Student: A lone phenylalanine sits among the leucines at this site on dihydrofolate reductase from Gammaproteobacteria.

The target's sequence is MSNNTTKTQNPITLIVAASTNDIIGRDNQLPWHLPRDLAYFKAITTGCPIIMGRKTYESIGKALPNRLNIVITRNPDYQLPDAEVTLSVSDAIAIAQKWLDNQANNNDGSDKNCQSEIHIIGGAAIFAEALPLVDKIYLNRVLADFDGDTYLPAIDWTQFKQTASTHHAADDKNAYAMAFEVYERTKS

The starting minibinder, 63 residues long, is MSKYPFPPGSEEEKKAKERMDELFEKHEKGELTEEEIKEIEYTLENIKNPAALYYYNIPFADL

Predicted structure:
Amino acid sequence: MSNNTTKTQNPITLIVAASTNDIIGRDNQLPWHLPRDLAYFKAITTGCPIIMGRKTYESIGKALPNRLNIVITRNPDYQLPDAEVTLSVSDAIAIAQKWLDNQANNNDGSDKNCQSEIHIIGGAAIFAEALPLVDKIYLNRVLADFDGDTYLPAIDWTQFKQTASTHHAADDKNAYAMAFEVYERTKS
Amino acid sequence: MSKYPFPPGSEEEKKAKERMDELFEKHEKGELTEEEIKEIEYTLENIKNPAALYYYNIPFADL
């Protein structure tokens, strides 16, 4: 617990795509192929720390480029050549915040920490553990029902306000329409 | 799309992954040719390893 918050802490976000019936996965994979969803994910997360569980890391296969990758597992012997490994969401956030503080100090002329976010990217167990700490939710609603085995965790929506919603129609590369919704916590 | 040129775990898949990493470095520099963009698209359509497909669709999502 060597976390030492600076004068300003960066927002902790949850970023997820979920179907109308709250499916986020099937057999440790996305049940859809939606390039527009992945473009949004890339745009939001590039340059920021991303925090994920071991199963999510393994489903992606290696660390995503141009981001600090942090992987959570309870196995103390688990190590990765391309990602930071830690034991809890709280420890992962501390690592992410320290990294952002160093980035702001080393290569900027702007405010420390105010331009970047700490993104929780899944899976379901990590989302559930992180939810009490989340300031902001990027929810891409895939506007169809899917069969799956992994669900968006229960969210107390009375603690959040929708601040944006952008519709994307289905097209020749994206078989399902989407709503890119943003929610911000109104209560701490 | 009846062909499967990159079977999971094959030597063809391994070479395709190495080439995609090389193409990503070109993408970052703005140096991709039209032929290389088509090569990326072909590979993404034909890699069937779920982890490799998920991974490579993210770095190239803005093509």

How do they meet?

Tutor: The binder's third helix lies against a hydrophobic patch formed by that phenylalanine, F41, and the target's L38, I60 and L64. Its first helix and closing loop add polar contacts. All structures and binding effects here are computed, not measured.

Student: Should the binder substitutions D21→E and A61→Q go into affinity maturation?

Tutor: No; predicted binding falls sharply, leaving no reliable pose. In the parent, the best design so far, D21 forms a salt bridge with the target's K62, and A61 rests against its L38 and A39. Both replacements are longer and may fit poorly.

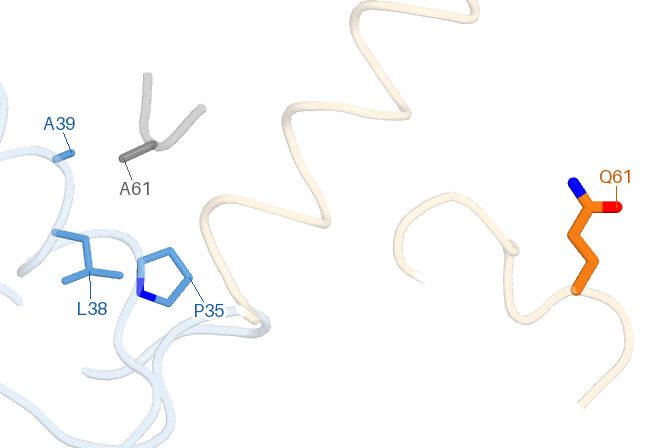
A61→Q overlaid on the parent's pose near target P35, L38 and A39, with the old side chain gray, the new one orange and the target blue. Dashes in these pictures mark polar contacts in a single prediction; the discussion ignores those that don't recur across predictions.

Student: Do Y54→F and I58→Y favour binding or disfavour it?

Tutor: They strongly disfavour it in the model, and the mutant's placement is uncertain. The parent's Y54 touches target L30 and I60, while I58 nestles against L38, F41 and L64. Losing a hydroxyl at 54 or crowding in a ring at 58 could be responsible.

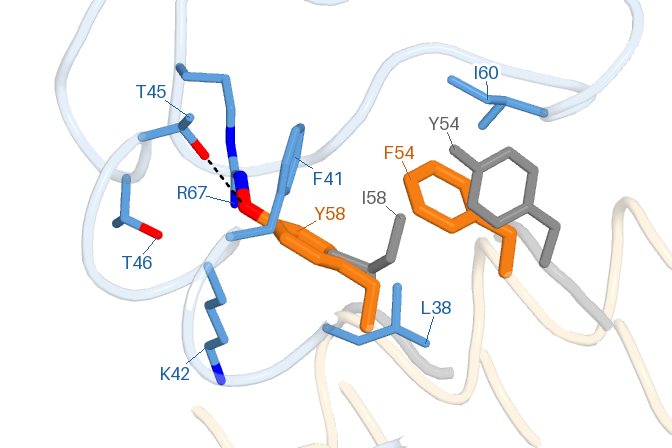
Y54→F and I58→Y with target L38, F41, K42 and I60.

Student: How do A51→R and I58→M affect the thermodynamic favourability of binding?

Tutor: It is predicted to plunge, with no dependable docking. A51 only grazes the target from E58 to G61, where arginine may lack room. Methionine keeps position 58 hydrophobic but gives up isoleucine's branched shape.

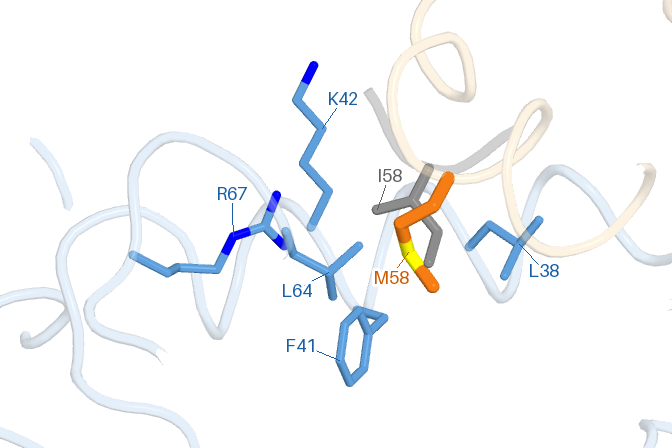
I58→M with target L38, F41 and L64.

Student: Do E28→R and I58→H undermine what the parent does well?

Tutor: Yes, severely, according to the model, which cannot settle on a complex. Arginine reverses the charge of a residue that hydrogen-bonds to target N66, and histidine brings a polar ring to the hydrophobic patch.

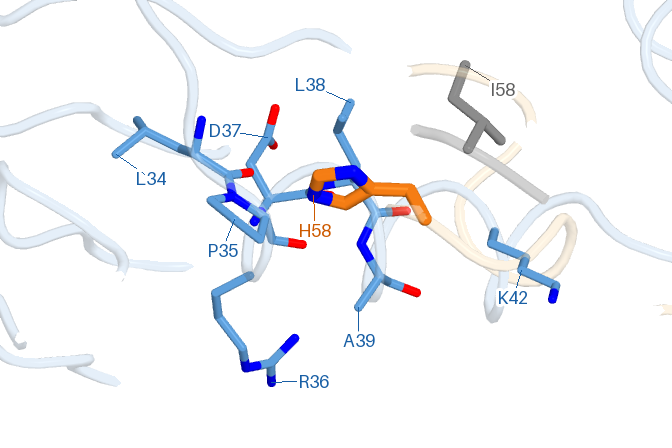
I58→H overlaid on the parent's pose near target P35, L38 and K42.

Student: Are E28→L and I58→K worth taking into maturation?

Tutor: No; expected binding is far weaker and the pose unresolved. Leucine's side chain cannot hydrogen-bond to target N66, and burying lysine's charge beside F41 would probably be costly.

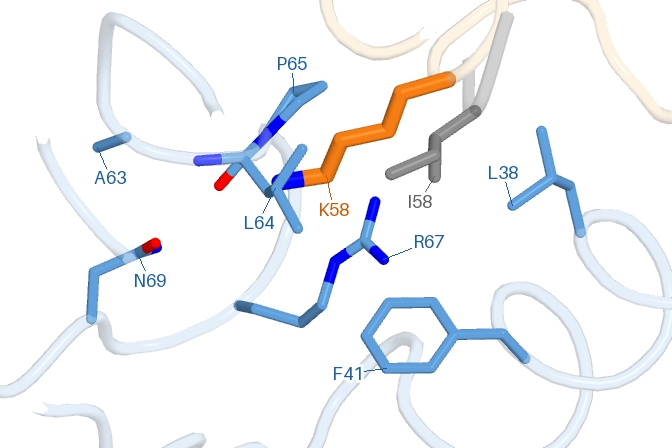
I58→K overlaid on the parent's pose near target L38, F41 and L64.

Student: Do Y54→T and Y56→D favour binding?

Tutor: They heavily disfavour it, the prediction says, with no credible arrangement. Threonine may be too short to reach target L30 and I60. Y56 merely brushes target K62, though aspartate there could destabilise the helix.

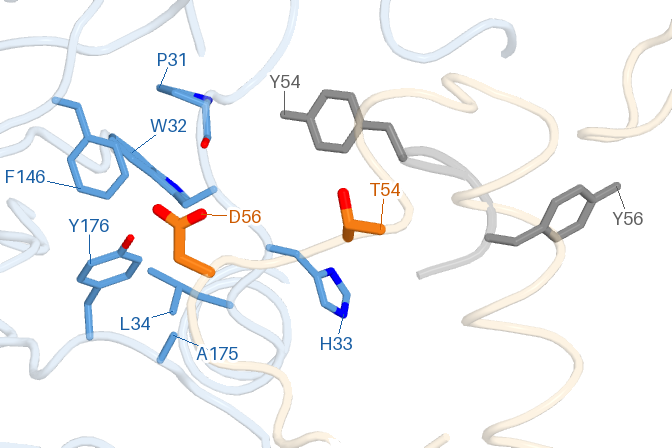
Y54→T and Y56→D overlaid on the parent's pose, with target W32, H33 and L34.

Student: How favourable is binding with E28→K and D62→N?

Tutor: Much less so, as computed, and the binding mode is unclear. The parent's E28 hydrogen-bonds to target N66, and its D62 pairs with K42. Removing both negative charges plausibly hurts near the target's lysines.

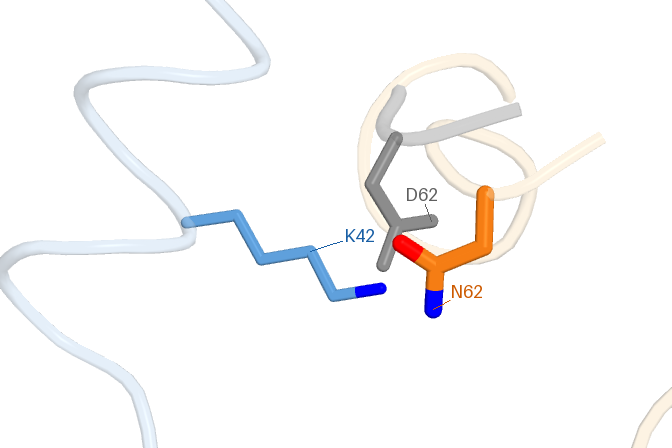
D62→N with target K42.

Student: Does I58→Q alone undermine the parent's strengths?

Tutor: Yes, predicted binding collapses and no trustworthy pose remains. This time the effect belongs to one position. Glutamine's amide needs hydrogen-bond partners, which the side chains of target L38, F41 and L64 cannot offer, so I infer that this spot needs a nonpolar residue.

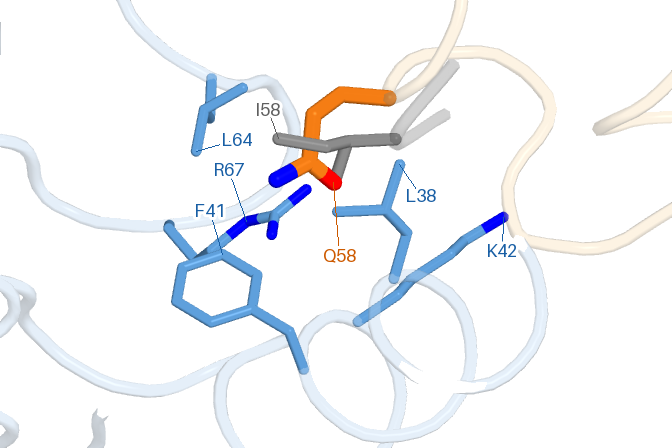
I58→Q overlaid on the parent's pose near target L38, F41 and L64.

Student: Should P50→Q and Y54→F go forward?

Tutor: No; they appear to weaken binding greatly, leaving the complex ill defined. They alter the contacts with target Q29 and with L30 and I60, respectively. Both mutants carrying F54 fare badly, which casts suspicion on losing the hydroxyl, but neither isolates it.

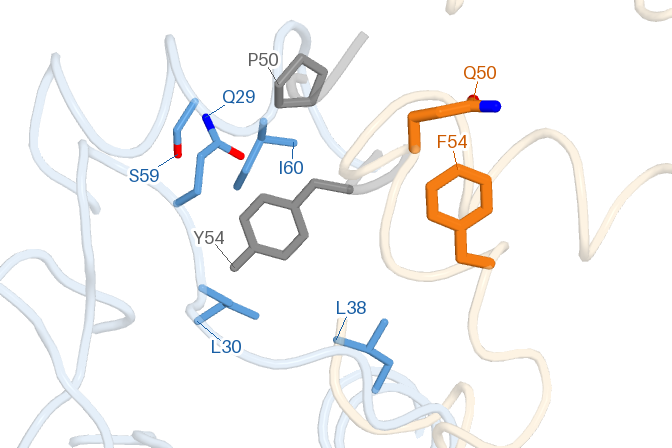
P50→Q and Y54→F overlaid on the parent's pose near target Q29, L30 and I60.

Student: Is binding favoured or disfavoured by A61→G and D62→E?

Tutor: Strongly disfavoured in the prediction, with no convincing fit. Glycine removes the methyl group lying against target L38 and A39. Glutamate keeps the charge, but its extra length may misalign the salt bridge to K42.

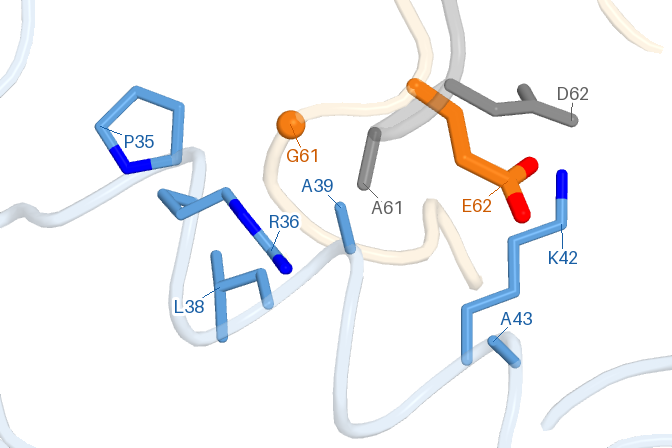
A61→G and D62→E overlaid on the parent's pose near target L38, A39 and K42.

Student: What do I58→L and P59→M do to the favourability of binding?

Tutor: It goes up in the model, and this mutant becomes the parent. L58 keeps target L38, F41 and L64 and adds K42. Like the proline, M59 touches P65 and hydrogen-bonds to K42 through its backbone. Elsewhere, the binder's A51 gains target I60 and its Y54 gains L38, while N57 loses L38. The helix may sit better, though neither substitution can claim the credit alone.

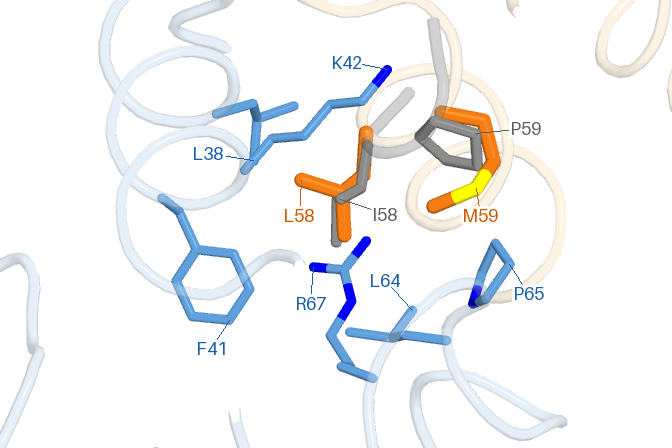
I58→L and P59→M with target L38, F41, K42, L64 and P65.

Student: Does Y55→Q undermine this new parent?

Tutor: Yes, drastically by prediction, and the mutant cannot be placed with confidence. Y55 lies across target K62, L64 and P65. A smaller, polar glutamine probably cannot replace that broad ring.

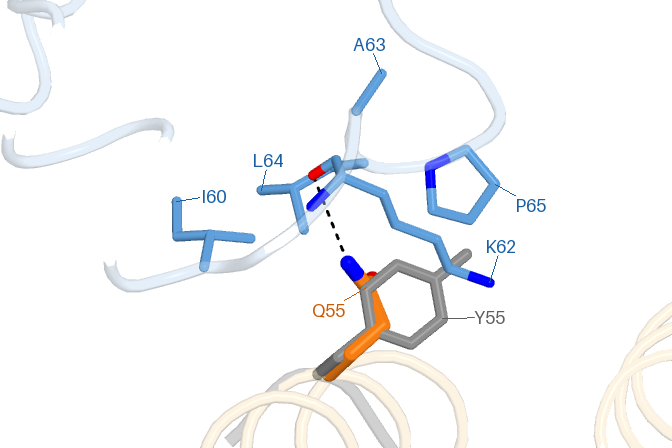
Y55→Q with target I60, K62, L64 and P65.

Student: Do Y55→L and L58→M belong in the maturation round?

Tutor: No; modelled binding is weaker. L55 keeps target K62 but loses L64 and P65. M58 leaves L38 and F41, touching K42, L64 and R67. The binder's L53 picks up target H33, but A51 loses I60, A61 loses L38, and D62 no longer rests against K42. Poorer coverage of the hydrophobic patch is a likely cause.

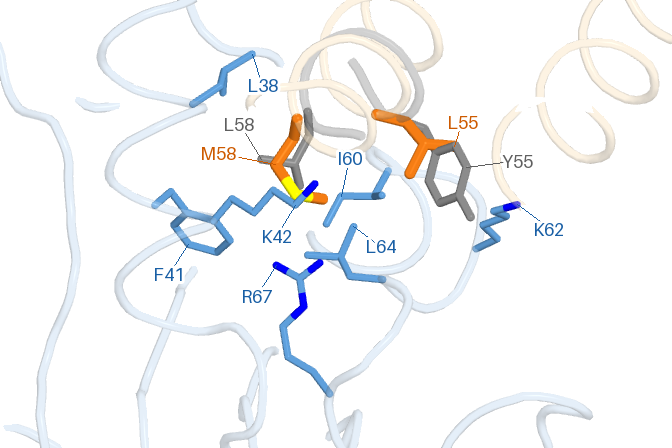
Y55→L and L58→M with target L38, F41, K62, L64 and R67.

Student: Do Y56→W and A61→M favour binding?

Tutor: They are predicted to disfavour it markedly, with the pose in doubt. Tryptophan adds bulk where Y56 only skims target K62, and methionine may overfill the space by L38 and A39.

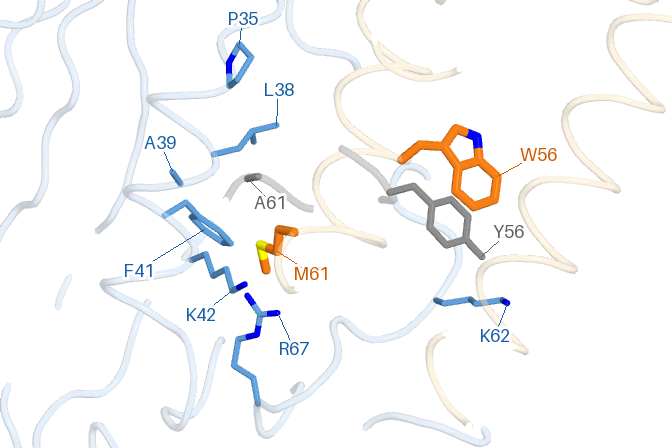
Y56→W and A61→M with target L38, A39 and K62.

Student: How does binding favourability respond to P50→I and M59→L?

Tutor: It is computed to rise, and both substitutions are carried forward. I50 still touches target Q29, and L59 retains P65 and the backbone bond to K42. The binder's Y55 regains target I60, while A51 loses I60, Y54 loses L38 and L58 loses K42. These contacts don't clearly explain the gain.

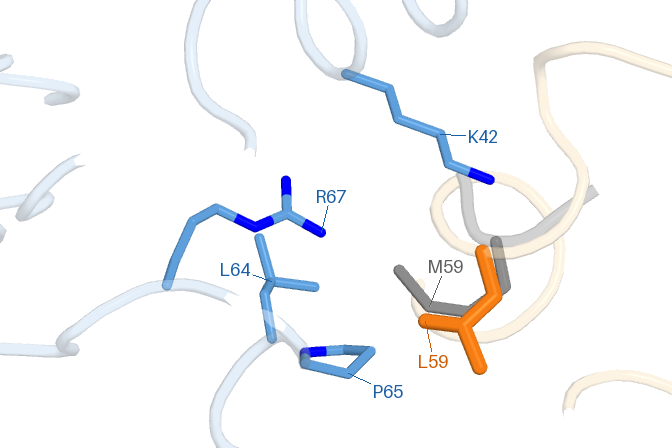
M59→L with target K42, L64 and P65.

Student: Does L58→I undermine what that parent does well?

Tutor: No, it builds on it, improving predicted binding, and is kept. The parent's L58 touches target L38, F41, I60 and L64; isoleucine keeps all but I60. Added contact therefore isn't the explanation, though its shape may fit better. This also hints that the earlier gain owed more to P59→M than to I58→L.

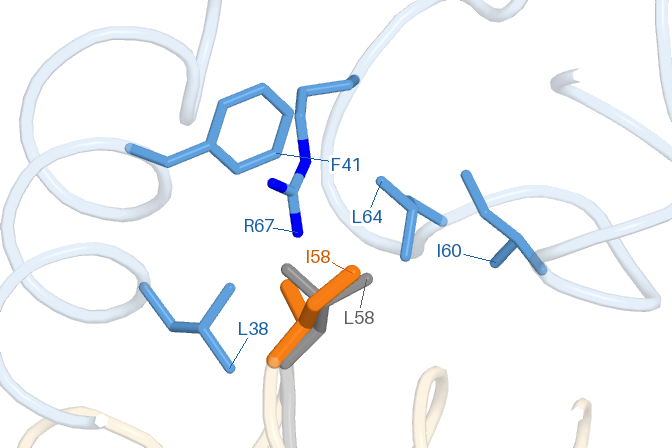
L58→I with target L38, F41, I60 and L64.

Student: Which design is best overall?

Tutor: That last mutant. It differs from the start only by P50→I and P59→L, yet its predicted binding is far better and its interface is modelled with confidence.

Its sequence is MSKYPFPPGSEEEKKAKERMDELFEKHEKGELTEEEIKEIEYTLENIKNIAALYYYNILFADL

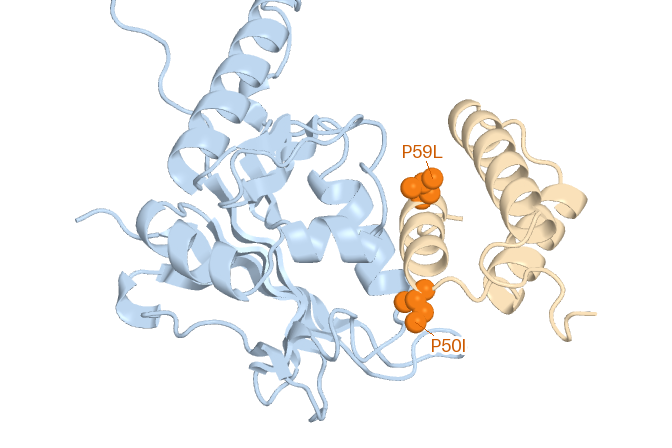
The final complex, with the target pale blue, the binder pale orange and side chains that differ from the start as orange spheres.

Student: So what does this target want from a binder?

Tutor: The predictions favour a branched hydrophobic residue at binder position 58, preferably isoleucine, against target L38, F41 and L64, and tyrosine at 55 across I60, K62, L64 and P65. They prefer isoleucine at 50, beside Q29, together with leucine at 59, beside P65, over the starting prolines.

The best design also keeps Y54 against target L30 and I60, F24 against P65 and a small A61 by L38 and A39. Its acidic D21, E28 and D62 meet target K62, N66 and K42, respectively. Support for these is less direct, since F24 is never varied and the others change only in paired substitutions.

The clearest thing to avoid is glutamine at 55 or 58. Other polar residues, rings or methionine at 58, a larger residue at 61 and removal of the acidic groups also look unfavourable, though each comes with a second substitution.